Mutations in a helical minibinder directed at a PIN domain protein

A phenylalanine at the end of a helix marks the binding site on the target, a PIN domain-containing protein from Hyphomicrobiales. Together with nonpolar side chains from nearby strands, it forms a hydrophobic patch bordered by aspartates and arginines. The binder is a three-helix protein of 65 residues.

Target sequence: MSDLIVDASVAVKWFVPEDESNEAERLFEKTVRLFAPTIILGEVANALWKVVRRGDMPREAGLEAVGELPGYFNLLFDTDTVLSAAFDMACDLDHPIYDCLYVESARRFDMPLLTADVRLIRKLAGTPYGGHVIPLAQWRP

Starting binder sequence: LKEEAEVLVNELVKLGFNPREVLDVVFEVLDIFEAEGRDSYEEFHAEVMKRLKKLKEEREDDDDD

Backbone model:
Amino acid sequence: MSDLIVDASVAVKWFVPEDESNEAERLFEKTVRLFAPTIILGEVANALWKVVRRGDMPREAGLEAVGELPGYFNLLFDTDTVLSAAFDMACDLDHPIYDCLYVESARRFDMPLLTADVRLIRKLAGTPYGGHVIPLAQWRP
Amino acid sequence: LKEEAEVLVNELVKLGFNPREVLDVVFEVLDIFEAEGRDSYEEFHAEVMKRLKKLKEEREDDDDD
Repeated sequence: MSDLIVDASVAVKWFVPEDESNEAERLFEKTVRLFAPTIILGEVANALWKVVRRGDMPREAGLEAVGELPGYFNLLFDTDTVLSAAFDMACDLDHPIYDCLYVESARRFDMPLLTADVRLIRKLAGTPYGGHVIPLAQWRP
Repeated sequence: LKEEAEVLVNELVKLGFNPREVLDVVFEVLDIFEAEGRDSYEEFHAEVMKRLKKLKEEREDDDDD
């Protein structure tokens, strides 16, 4: 059983065909349980809104995707208990807090964060914060 | 029962329980209840709390500070 936290960079690939969409689809295997902080819902919705706005997705398809999104997760969790540590991490890294909420949640739950965000991966390299972070392209069951 | 388990996980983490242990216990008990066809939240909650209490006692015995 593989327990994984995913971020919006991974989840968007379920609804928008792009690089690594095949890798993202493997996360639906029965041996995988998917988790995320509830902020993922807003982040994915905002990404899909941009896709709709530029004409690459019908509005109704975006609405359907947003409605389906929560059901892709075995559990969505609150970030209240990680907020202070994530803020401290954001200051240390000089990096936006939203990514740090994912990273700190992975540390607190002692499970991997799967991400396709190359900038986040590079930012964490060589720091104590990146021990649970796995690039989507490198994830194997 | 899944929605109720999600609320329980979030509440127990806020109360200071270890997040990894809460997830493990909650999903383990969910699997048991699903296999047995049980859907009582009161029984589910009691079993979760029983297992979490046992894990806390084991940590105190392990002297892992």

All structures and outcomes described here are computed, and none comes from a measurement. In the starting model, binder helix 1 runs along the target from N74 to T81, while helix 2 faces the helix-end phenylalanine, F109, and the strand residues D3, R33 and F35. Each mutant is made from and compared with the parent, meaning the best design up to that point. Mutations always refer to the binder.

The first mutant combines K14R, P19H, F27L and D62A, and the predicted result is an improvement. On helix 1, R14 keeps the salt bridges that lysine makes with target D78 and D80. On helix 2, H19 rests against target R108 and F109 as proline does, but adds a hydrogen bond to target T81, which a proline side chain cannot offer. Where F27 spreads over target R33, F35, N74 and L75, the smaller leucine meets only F35. Position 62, on helix 3, has no lasting contact in either form. Binder N10 also trades a hydrogen bond to the backbone of target L76 for one to D78. The new histidine bond may help, but no mutation can be credited separately. All four are carried forward.

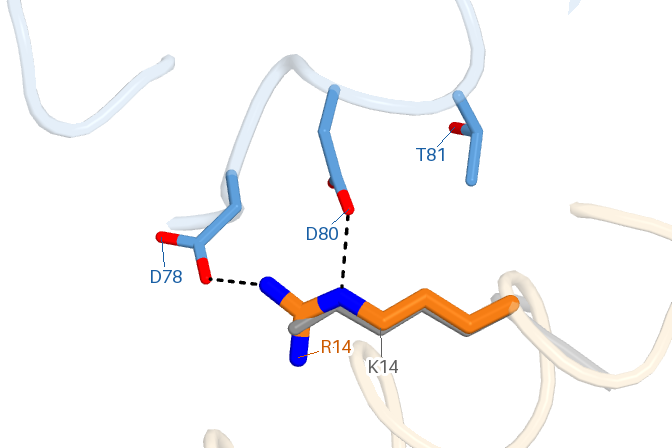
K14R is shown with the old side chain in gray, the new one in orange, and target D78, D80 and T81 in blue. Dashes in these pictures mark polar contacts in a single prediction; a bond that most other predictions lack is treated as absent in the text.

In the presence of L27K, predicted binding appears essentially unaffected. Lysine keeps the contact with target F35 and extends to R33 and N74, while binder L23 gains target M111 and binder V9 loses target L75. The added contacts may be offset by placing a positive charge beside target R33. The parent keeps L27.

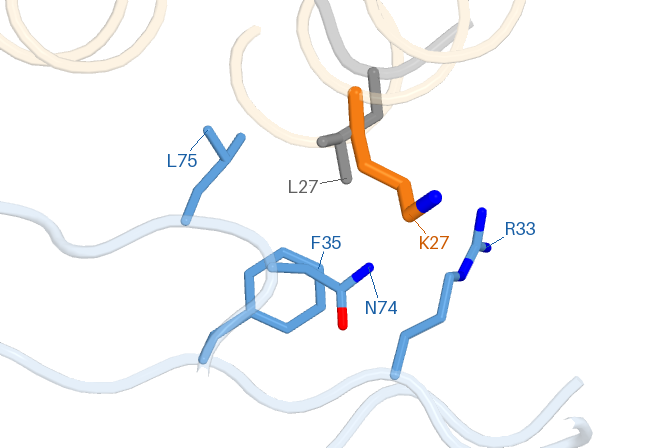
L27K is shown with target R33, F35, N74 and L75.

Modelled engagement of the target by the L23W mutant wanes sharply. In the parent, this helix 2 leucine sits among target F35, L75 and F109, in the middle of the hydrophobic patch. With tryptophan, the binder cannot be placed reliably, so the new contacts are unknown. A likely explanation is that the indole is too large for a space that accommodates leucine. L23 is retained.

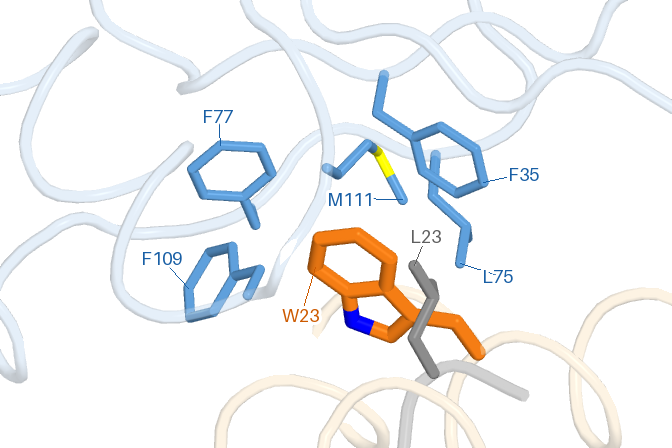
L23W is shown with target F35, L75, F77, F109 and M111.

For E6Y, the prediction is a large setback. On helix 1, glutamate lies against target L75 and L76 and forms a hydrogen bond with the L76 backbone. Tyrosine gives up that bond and the L75 contact, instead touching target T38, L76 and F77 and hydrogen bonding to D78. These new interactions apparently do not make up for the fit of the slimmer glutamate, which stays in the parent.

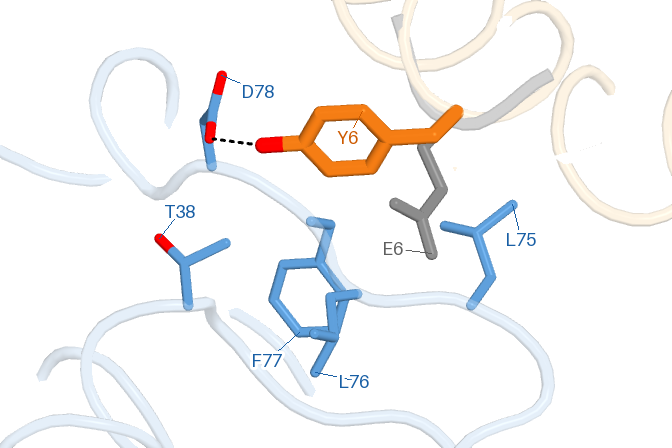
E6Y is shown with target T38 and the stretch from L75 to D78.

With A5S, R14S, R20Y and L27M together, predicted binding appears greatly diminished. Position 5 only grazes target L75, whether alanine or serine. S14 loses the salt bridges to target D78 and D80 and just brushes T81. On helix 2, Y20 lies against target F109 and D110 but lacks the salt bridge from arginine to D3, while M27 adds target R33 to the F35 contact. Removing positive partners for the target's aspartates is a plausible cause, despite a new salt bridge between binder D31 and target R33, although the individual effects cannot be separated. None of the mutations is kept.

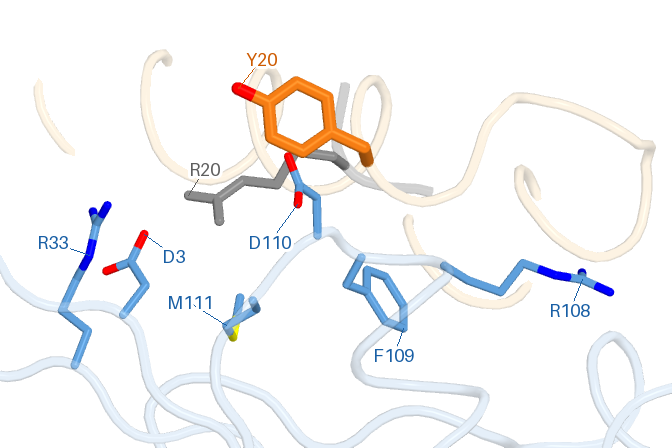
R20Y is shown with nearby target residues, including D3, R33, F109 and D110.

The computed outcome for L30K is an improvement. Neither leucine nor lysine at this helix 2 position is in sustained contact with the target. Elsewhere, binder K2 gains a hydrogen bond to the backbone of target P70, but that bond also appears in the neutral L27K mutant, so the contacts do not clearly explain the gain. L30K joins the parent.

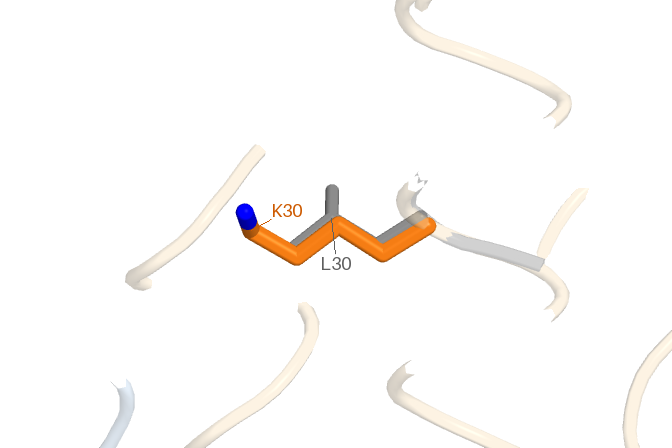
L30K is shown with no target residue near enough to draw.

In the presence of H19D, modelled binding appears diminished. Aspartate stays against target R108 and F109 and forms a salt bridge with R108, but the histidine's hydrogen bond to target T81 disappears. Binder N10 also shifts a hydrogen bond from target D78 back to the L76 backbone. The result suggests that a charge pair at this edge of the site is worth less than the arrangement that histidine supports. The parent keeps H19.

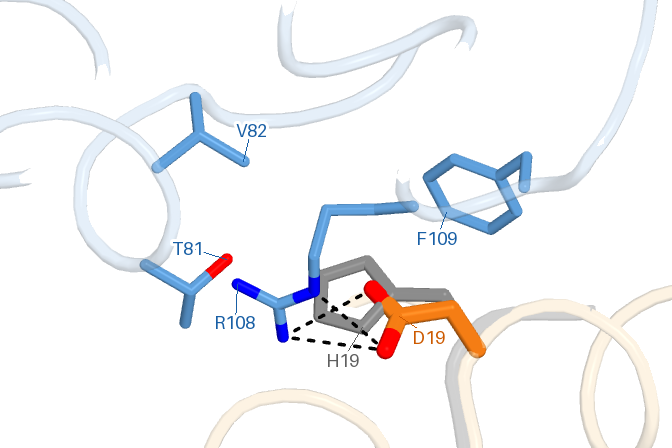
H19D is shown with target T81, V82, R108 and F109.

Predicted engagement by the R20I mutant falls steeply. Arginine touches target F109 and forms a salt bridge with D3, although it also lies near the positively charged target R33. Isoleucine contacts target F109 and D110 but has no charge to offer D3. The salt bridge therefore seems to outweigh any repulsion from R33, and R20 stays.

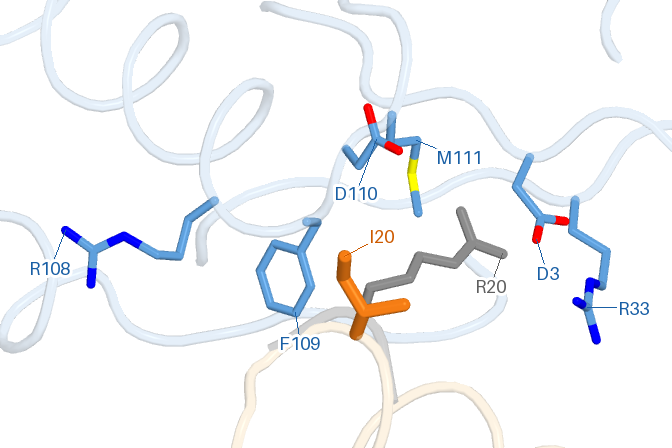
R20I is shown among target residues that include D3, R33, F109 and D110.

For the combination of V13I, H19D, I32E and K50A, the prediction is a large setback. On helix 1, I13 keeps the valine's contact with target T81 and also reaches F109. D19 again exchanges the hydrogen bond to target T81 for a salt bridge with R108. Positions 32 and 50, on helices 2 and 3, have no persistent target contact before or after. Because H19D alone costs less, the other mutations probably add to the loss, but the contacts do not show how. The parent is unchanged.

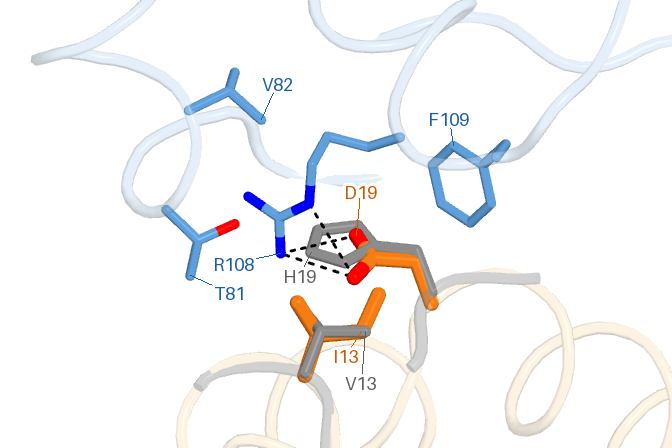
H19D and V13I are shown with target T81, V82, R108 and F109.

With E6W, computed binding appears much diminished. Tryptophan preserves the hydrogen bond to the backbone of target L76 but, like tyrosine, leaves L75 and touches T38. Binder K2 also loses its bond to target P70, and binder V13 loses target T81. A missing L76 bond thus cannot account for both aromatic mutants. Their shared bulk and loss of the L75 contact offer a more consistent explanation. E6 is retained.

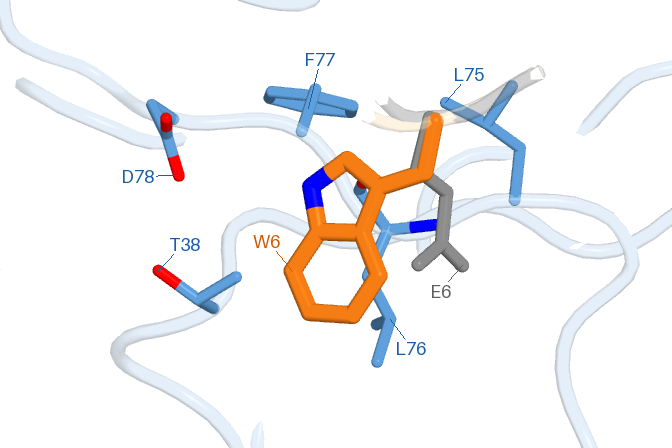
E6W is shown with target T38, L75, L76, F77 and D78.

Engagement by the R20H mutant is predicted to wane. Histidine lies against target F109 and D110 and forms a hydrogen bond with the F109 backbone, which may explain why it costs less than isoleucine. Like isoleucine and tyrosine, however, it lacks the salt bridge to target D3. The parent keeps its arginine.

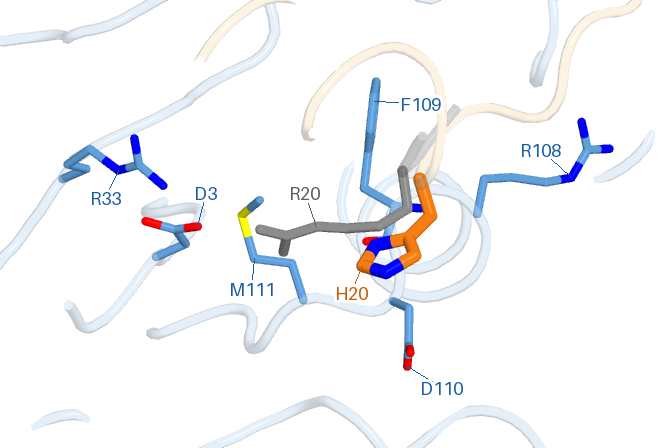
R20H is shown with target D3, R33 and the stretch from R108 to M111.

Taken together, E6R, V9I, R20Q and L23F amount to a large predicted setback. In the parent, E6 and V9 both touch target L75, R20 pairs with target D3, and L23 occupies the hydrophobic patch. The mutant reverses one charge, removes another and enlarges two nonpolar side chains. It yields no dependable model of the complex, so the loss cannot be traced to particular contacts. The set is discarded.

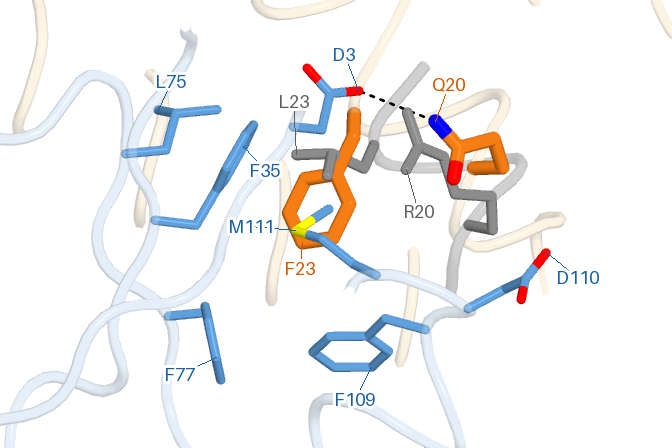
L23F and R20Q are shown with target residues including D3, F35, L75 and F109.

In the presence of F44M, predicted binding appears enhanced. This helix 3 position makes no stable contact with the target as either phenylalanine or methionine, but binder V9 now reaches target F109. The more flexible side chain might let the binder's helices settle differently against the patch, although that indirect route is only an inference. F44M is carried forward.

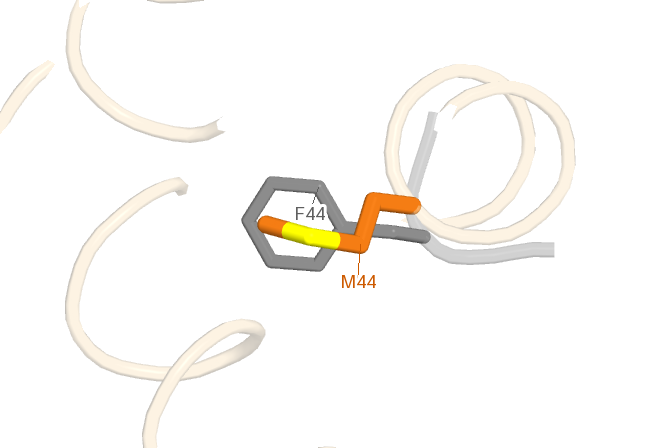
F44M is shown without target residues, as none lies close enough.

Modelled engagement by the mutant carrying E6L, H19I, R20F and L27W drops sharply. In the parent, E6, H19 and R20 make polar interactions with target L76, T81 and D3, respectively, and L27 touches target F35. The first three replacements remove those polar groups, and the fourth adds considerable bulk. The mutant's position on the target is too uncertain to assign contacts, but extra hydrophobic surface does not appear to compensate here. The parent stands.

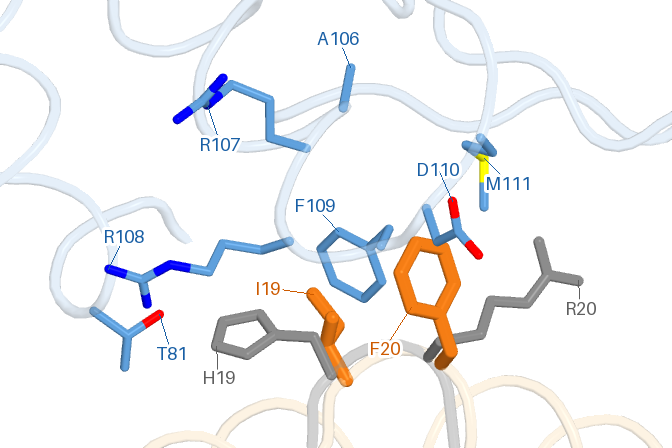
R20F and H19I are shown near target T81, R108, F109 and D110, with the mutant superimposed on the parent's pose.

The prediction for L55V is a neutral change. Neither leucine nor the shorter valine at this helix 3 position holds a contact with the target, which fits the lack of effect. L55 remains.

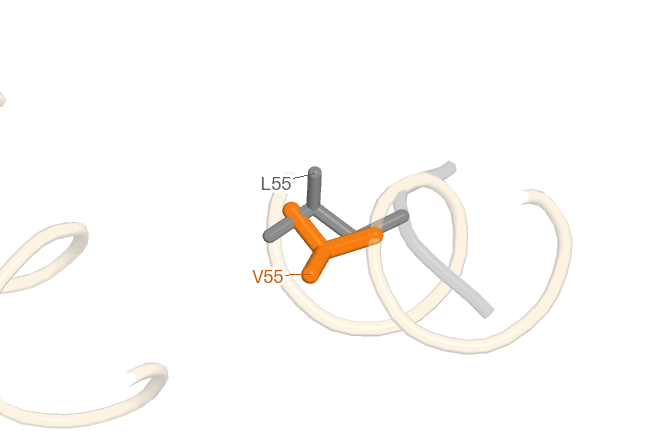
L55V is shown with no target residue within drawing range.

With D65N, computed binding appears about the same. The mutation removes a negative side-chain charge from the binder's terminal loop, where neither residue has a regular partner on the target. It is not adopted.

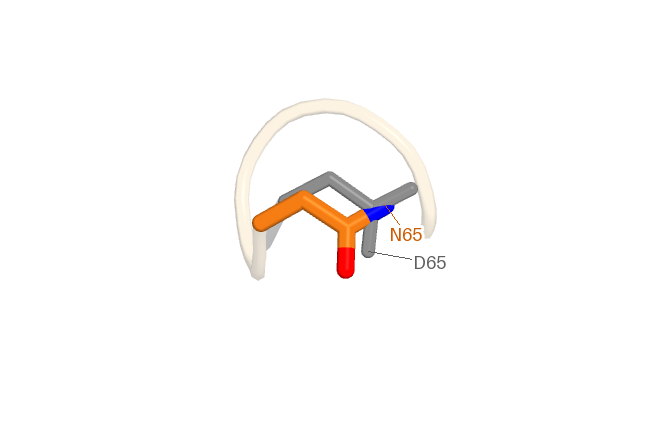
D65N is shown alone, since no target residue is nearby.

Predicted engagement by the D61A mutant persists essentially unchanged. Both aspartate and alanine at this helix 3 position lack lasting target contacts, so the charge probably matters little to the interface. The parent keeps D61.

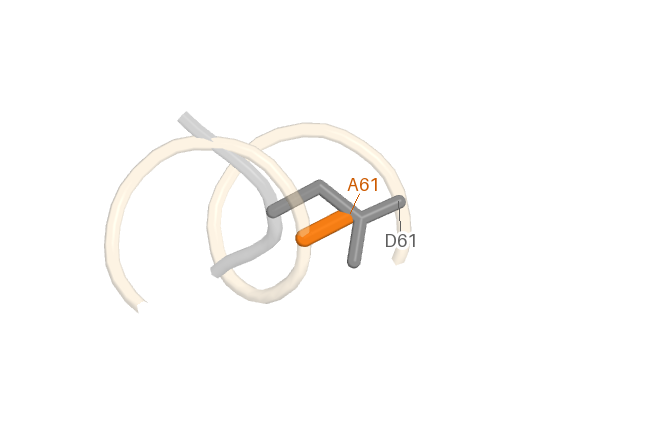
D61A is shown with no target residue close enough to include.

The best design overall is the parent established by F44M, which carries K14R, P19H, F27L, L30K, F44M and D62A. Its predicted binding is far better than that of the starting design, and its interface is modelled with confidence.

Final binder sequence: LKEEAEVLVNELVRLGFNHREVLDVVLEVKDIFEAEGRDSYEEMHAEVMKRLKKLKEEREDADDD

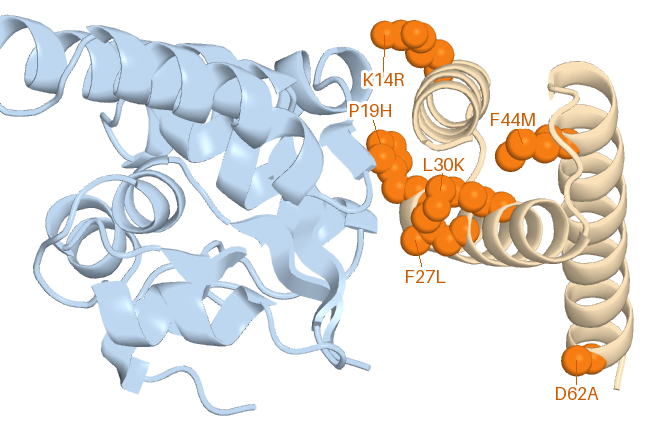
The final complex is shown with the target in pale blue, the binder in pale orange, and side chains that differ from the start as orange spheres.

The predictions favor a binder that covers target F35, L75 and F109 with moderately sized aliphatic side chains, here V9, L23 and L27, with V13 resting on target T81. Position 27 also tolerates lysine. Around this center they favor matched polar groups: glutamate at 6 against target L75 and the L76 backbone, histidine at 19 for target T81, and arginine at 20 for target D3. Binder N10 and a basic residue at 14 serve the acidic edge at target D78 and D80, and binder K2 bonds to the backbone of target P70 and F73, although none of these positions is tested alone. Away from direct contact, K30 and M44 are preferred, while the single mutations at 55, 61 and 65 make little difference. The predictions argue against large aromatic residues at 6, tryptophan at 23, aspartate at 19, and replacements at 20 that give up the salt bridge to target D3.